Side-chain changes in a minibinder against MarR

The binder covered a mostly helical surface of the regulatory protein MarR from Acidobacteriota, where nonpolar side chains lie among charged and polar ones, many of them basic.

Target sequence: MRIDAFLQESPMFAVNRTARSFEALATRAFIVDDLNFLEGLVLATILFEAPRQVKPSQLAEAFSTTRGNISHSLSSLEGKGLVQRKIDPADARAYLLTLKPTGKKCAMRVIAAFDKMQKDFEKKVGKAALKEALTVMRALDELAISSQH

Starting binder, 93 residues: SFEEEMEELDREFDNLDPDNEEAMDEMERELRRARKRLKKAHRRAGGEEGEELADYVEYVELMIHVVRRMKYIYDVKVEENGDGGRRRRRRRR

Here is the predicted structure of the unmutated complex.
Amino acid sequence: MRIDAFLQESPMFAVNRTARSFEALATRAFIVDDLNFLEGLVLATILFEAPRQVKPSQLAEAFSTTRGNISHSLSSLEGKGLVQRKIDPADARAYLLTLKPTGKKCAMRVIAAFDKMQKDFEKKVGKAALKEALTVMRALDELAISSQH
Amino acid sequence: SFEEEMEELDREFDNLDPDNEEAMDEMERELRRARKRLKKAHRRAGGEEGEELADYVEYVELMIHVVRRMKYIYDVKVEENGDGGRRRRRRRR
């Protein structure tokens, strides 16, 4: 079919399809902890950045999503007993984010799942090809972000 | 006891400085030693004690995964900073 040939040569399609496939794969890995993809990323980031504080705006920027989506994810994680928000004693308009014990274990499982996926990808395509692909993806992502206006 | 050991490992993990390569190497060594002791105890145990020890083994294995990932990220940041981290950079992980 003619559309198939166009799509095979389209970076926009290839990246979009791959992102959906990876999100589905990650959601499958996170289902044991009742986490969606963004929730898993938020937990993993809080764990990696500890004891450094992470602001919702930093999460929104890092994941190319809105502060509203981050706020909803944090509320969901707090309702699941995985994250705690406290008023920052140094800034009453800000929150400090910490992982509860269950949330820490969930975050560690998310990181282990990403590690396994990376090892599987490396076996499939090789480390050098994967590193080159990541370099290209960063360049395309930067182009897309700068073109949003 | 294993419970006390797990609490201490958990505390050390929480206070691990992700910018201190020596501390991360030490942490991984401690976790590997604990994993070895836990697995030995688990092979001899059954019932509820065996299930508890299996949970401890799983938790330690997760901590090892995270420490190894922290070390990987450290190495990547050192490479991006060029000569600033050259003296501490290791090719082996």

The binder's third helix lay across target residues F48, M108, I111 and D115, while its first helix met target K104 and M108. All structures and outcomes were computed rather than measured, with shifts in binding reflecting how a structure prediction model scored each interface. Each candidate was made from, and compared with, the parent sequence, meaning the best design up to that point.

1. I73->Y, in the third helix, was predicted to weaken binding. Both isoleucine and tyrosine rested against target F48, so the larger ring and its hydroxyl found no new partner. A compact aliphatic side chain may suit this spot better, and I73 was retained.

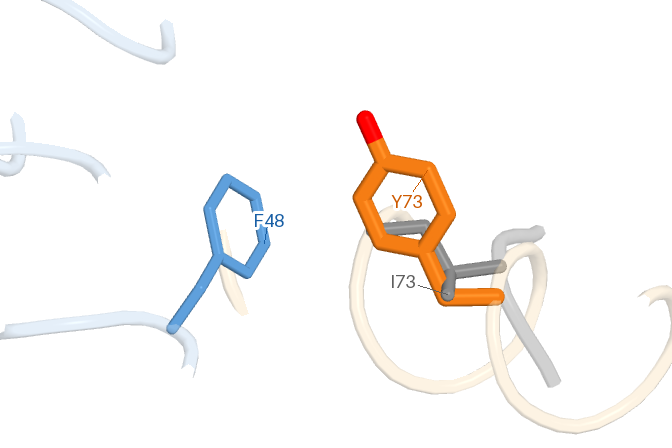
I73->Y beside target F48, with the old side chain in gray, the new one in orange and the target in blue. The close-ups each come from a single predicted structure, whose polar contacts are dashed; some don't hold up in repeat predictions, and the text doesn't count them.

2. L62->V, in the third helix, ranked far worse and was dropped. Leucine had lain against target K105, M108 and R109, whereas with valine the model could not place the binder reliably. Valine is shorter and less suited to helices, and either property could have contributed.

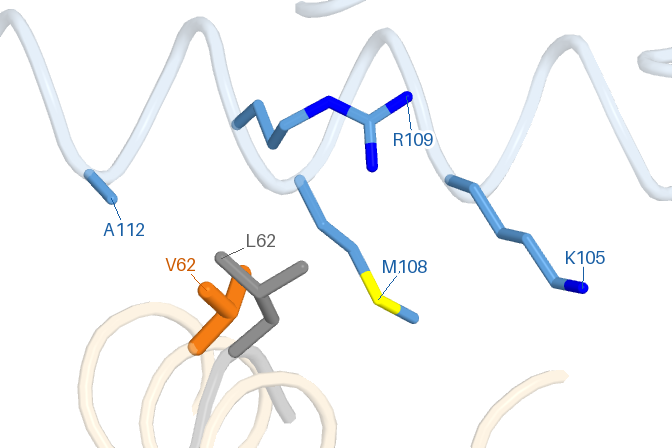
L62->V with target K105, M108, R109 and A112.

3. D14->F, in the first helix, left the score about level. Aspartate's salt bridge to target K104 gave way to phenylalanine packing against target L47, K104 and M108. Meanwhile binder F13 lost touch with target K104, and binder V66 with target L47. Gains and losses may have cancelled, and the parent sequence stood.

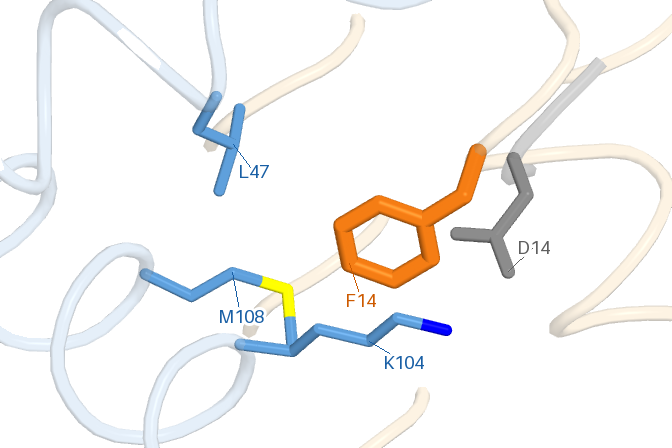
D14->F with target L47, K104 and M108.

4. H65->Y, in the third helix, was computed to be roughly neutral and was not kept. Histidine had touched target A112 and hydrogen-bonded to target D115; tyrosine spread over both and target K116, without that bond. Binder Y72 gained a hydrogen bond to target Q118, but the salt bridges from binder D19 and R69 to target R52 and D115, respectively, disappeared. Broader packing apparently only offset the losses.

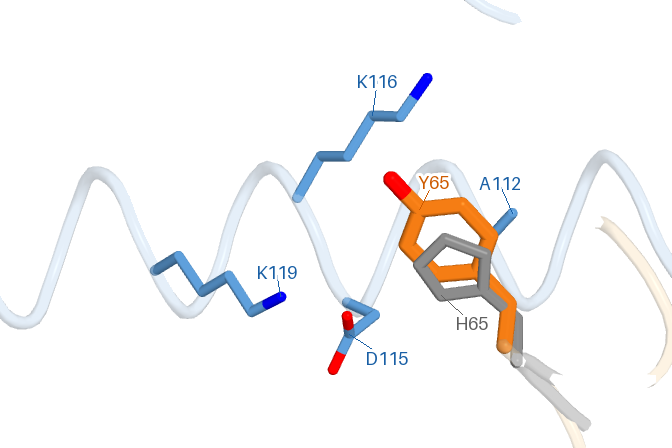
H65->Y with target A112, D115, K116 and K119.

5. D10->Q/I73->W, in the first and third helices, was inferior by the score. Neutral glutamine only grazed target K104, where aspartate had formed a salt bridge, and binder F13 also lost contact with that lysine. Tryptophan met target F48, as isoleucine had. The lost charge pair, the added bulk or both could have been responsible, and neither change was kept.

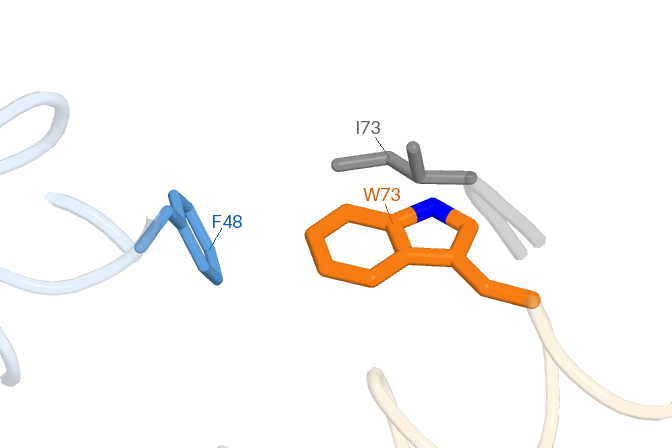
I73->W beside target F48.

6. F13->Y, in the first helix, ranked about the same as the parent sequence. Either ring lay against target K104 and M108, although binder R69 lost its contact with target I111 in this candidate. The hydroxyl seemed to be tolerated without adding anything, and F13 stayed.

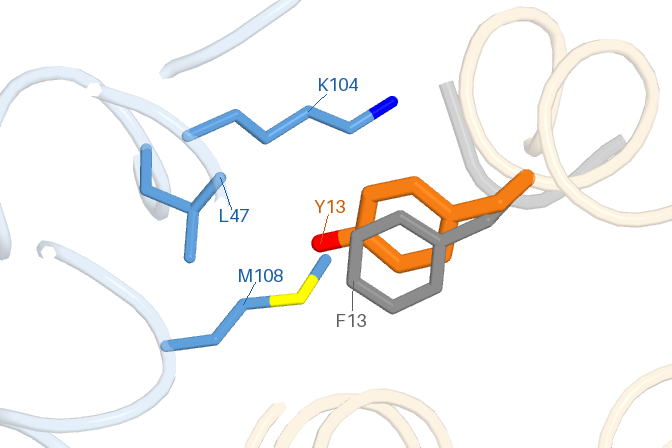
F13->Y with target L47, K104 and M108.

7. Y59->I, in the third helix, was predicted to strengthen binding. Tyrosine had covered target K105 and M108, while isoleucine only brushed K105, and binder M63 and V66 each lost a nonpolar contact. The gains came farther along the helix: binder H65 reached target K116, binder R68 formed a salt bridge with target D115, and binder R69 settled against that same aspartate. The smaller side chain may have let the helix seat more closely around target D115. This candidate became the parent sequence.

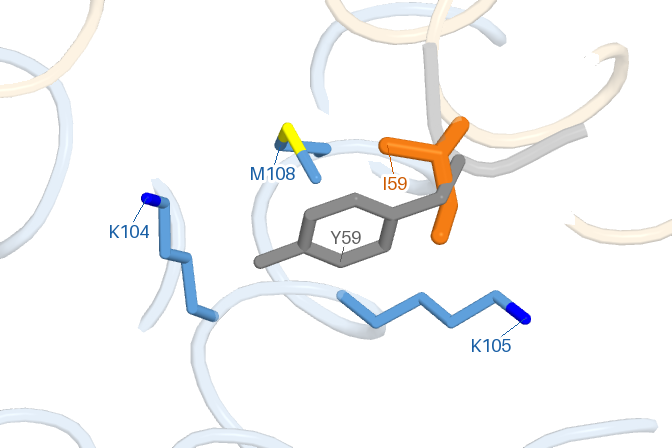
Y59->I with target K104, K105 and M108.

8. R69->Q, in the third helix, was superior by the score and was carried forward. Glutamine preserved arginine's packing against target I111 and D115, but replaced the salt bridge with hydrogen bonds to target D115 and Q118. Binder Y72 also came to rest on target Q118. With binder R68 already supplying a positive charge nearby, a shorter amide able to both donate and accept hydrogen bonds plausibly fitted better.

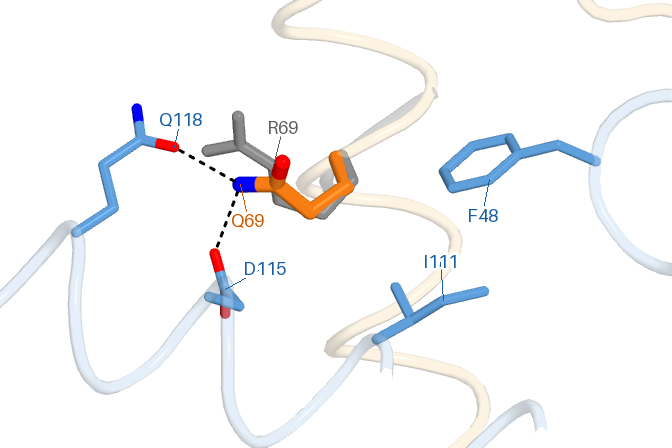
R69->Q with target F48, I111, D115 and Q118.

9. F13->D/Q69->Y, in the first and third helices, was computed to be strongly unfavorable and was discarded. Aspartate scarcely reached target K104 and gave up the ring's contact with target M108. Tyrosine touched target F48, I111, F114 and D115 but made neither of glutamine's hydrogen bonds. A new salt bridge from binder E80 to target R138 evidently did not compensate. This candidate alone could not divide the cost between the two changes.

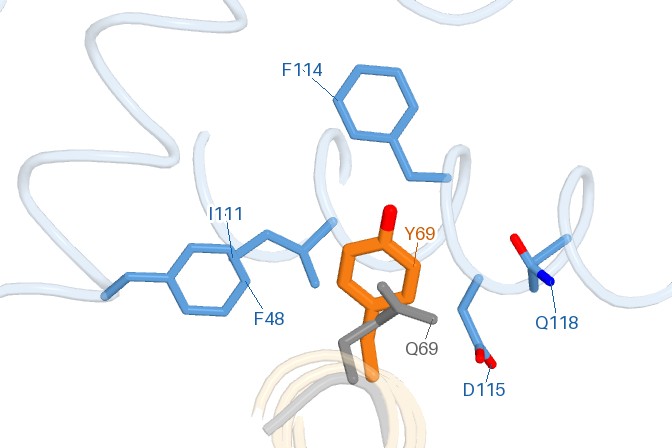
Q69->Y with target F48, I111, F114, D115 and Q118.

10. D83->E, in the loop after the third helix, made little difference to predicted binding. Neither acidic side chain had a consistent partner on the target, so the extra length presumably had nothing to act on. The parent sequence was unchanged.

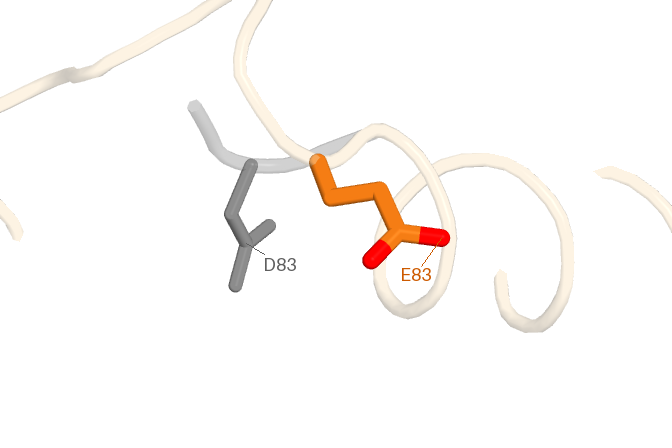
D83->E, with the old binder laid onto the new pose and no target residue near enough to draw.

11. L62->Y/M70->Y, both in the third helix, ranked far worse and was set aside. Leucine had contacted target K105, M108 and R109, and methionine had contacted target F48, but the double tyrosine candidate yielded no dependable binding arrangement. Crowding or burial of a hydroxyl was possible at either position, though there were no reliable contacts to check this against.

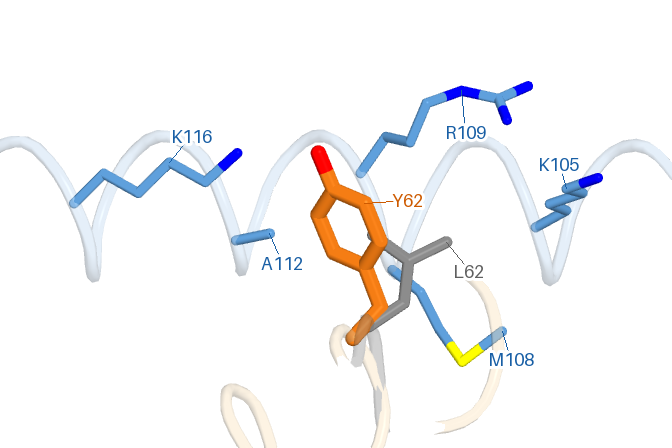
L62->Y, laid onto the earlier design's pose, with target K105, M108, R109, A112 and K116.

12. P18->K/M70->F, in the loop after the first helix and in the third helix, was computed to be favorable. Proline had made no lasting contact, whereas lysine hydrogen-bonded to the backbone of target L47, F48 and A50. There a target helix runs into a loop, an arrangement that often leaves carbonyl oxygens available to an ammonium group. Phenylalanine took over methionine's contact with target F48, pairing two aromatic rings. Either change or both could have helped, and both entered the parent sequence.

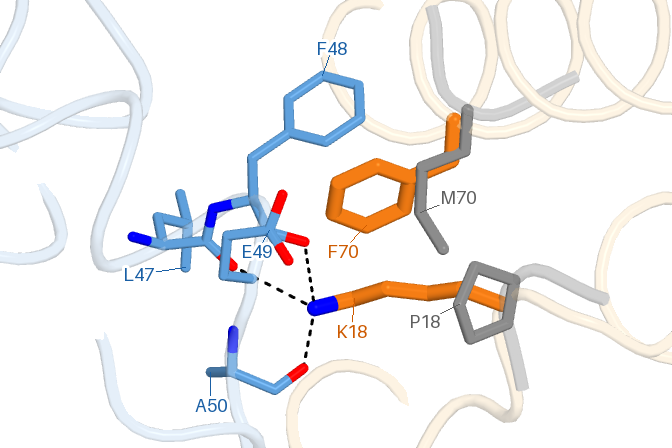
P18->K/M70->F with target L47, F48, E49 and A50.

13. Q69->I, in the third helix, was predicted to weaken binding greatly. Isoleucine touched target F48 and D115 but could not reproduce the hydrogen bonds to target D115 and Q118. The binder shifted, bringing its D55, E58 and I59 against target K105, while its K18 lost the bonds to the backbone of target L47 and F48. The amide had probably helped hold the helix in position, and Q69 was retained.

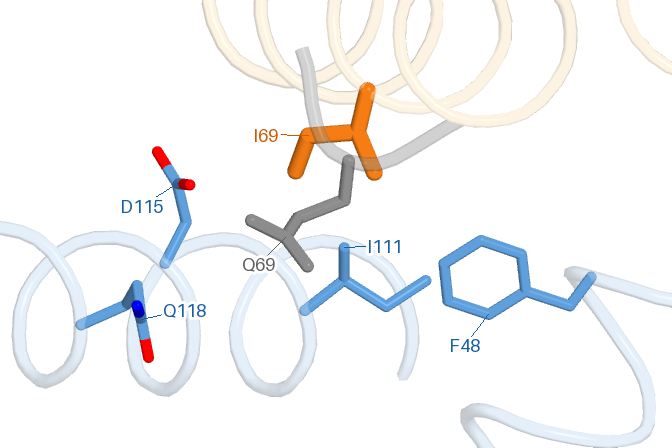
Q69->I with target F48, I111, D115 and Q118.

14. E26->A, in the second helix, was essentially equivalent by the score and was not adopted. Neither glutamate nor alanine engaged the target in any steady way, consistent with a position outside the interface.

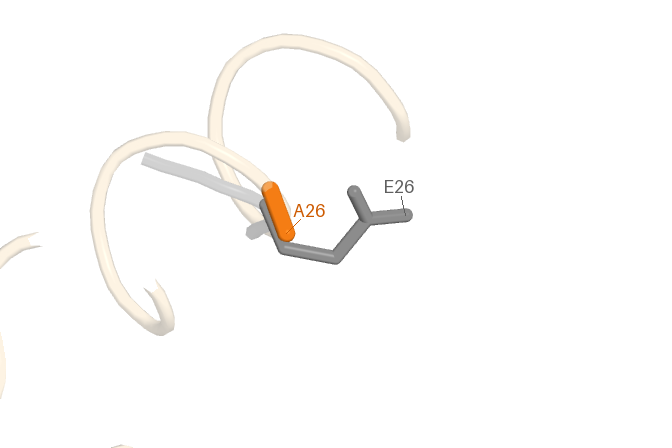
E26->A, with no target residue near enough to draw.

15. Q69->Y, this time alone, was far inferior by the score. The ring lay against target I111, F114 and D115 without glutamine's hydrogen bonds, and binder K18 lost its bonds to the backbone of target L47 and F48. New links from binder Y72 to target Q118 and from binder E80 to target R138 did not rescue it. Tyrosine was thus costly even with binder F13 intact, suggesting, as isoleucine had, that well-placed hydrogen bonds mattered more here than nonpolar surface. The parent sequence stood.

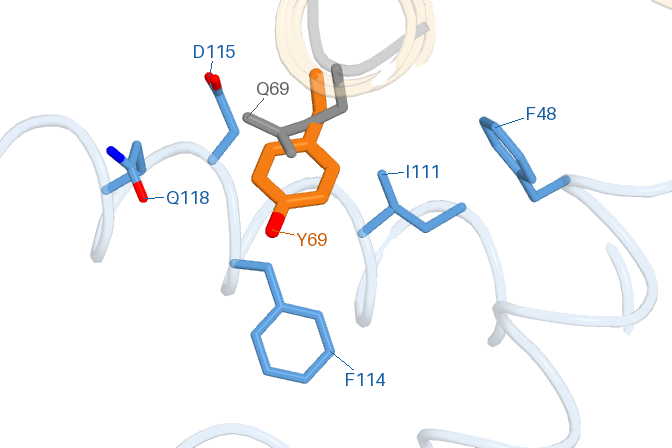
Q69->Y with target F48, I111, F114, D115 and Q118.

16. K18->N, in the loop after the first helix, ranked worse and was not kept. Asparagine still hydrogen-bonded to the backbone of target F48, but no longer to that of target L47 or A50. Lysine's reach and charge probably suited this helix end better. Since binder F70 was unchanged, the result supported a role for K18 itself, while leaving the separate value of M70->F unknown.

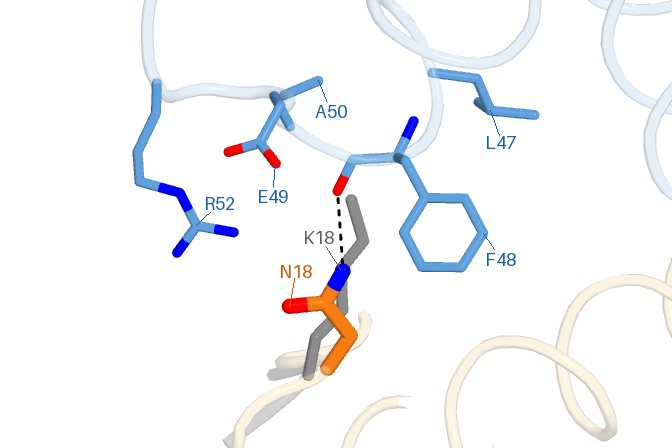
K18->N with target L47, F48, E49, A50 and R52.

The best design was candidate 12, which carried P18->K/Y59->I/R69->Q/M70->F. It ranked far better than the starting binder, and its interface was predicted with confidence.

Final sequence: SFEEEMEELDREFDNLDKDNEEAMDEMERELRRARKRLKKAHRRAGGEEGEELADYVEIVELMIHVVRQFKYIYDVKVEENGDGGRRRRRRRR

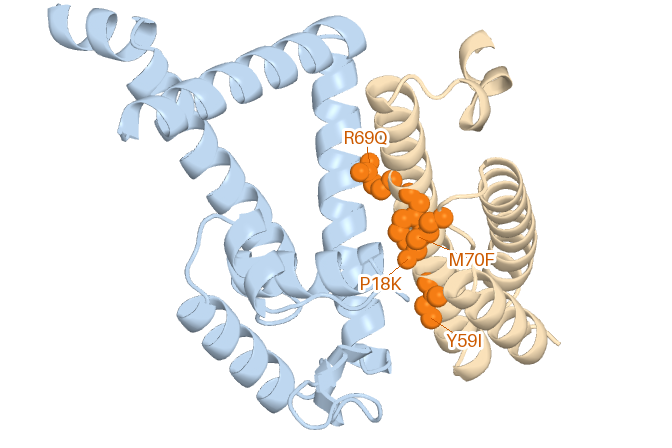
The whole final complex, with the target in pale blue, the binder in pale orange and side chains that differ from the start as orange spheres.

Against this target, the predictions favored a helix that laid nonpolar side chains along the hydrophobic patch: binder L62 on target M108 and R109, binder V66 on target M108 and I111, and binder F70 and I73 on target F48. An aromatic ring at binder position 13 added cover over target M108, and isoleucine was preferred to tyrosine at position 59 despite touching less.

The favored polar groups were a glutamine at binder position 69, bridging target D115 and Q118, and a lysine at position 18, reaching the target backbone around F48. Binder H65 and R68 also engaged target D115. Acidic binder residues paired with the basic surroundings, D10 and D14 with target K104, E58 with target K105 and R109, and E79 with target K131, although none was shown to be essential.

The predictions argued against isoleucine or tyrosine at binder position 69, valine at 62, tyrosine at 73 and asparagine at 18. D10->Q/I73->W and L62->Y/M70->Y were disfavored as pairs, and the changes away from the interface offered no computed benefit.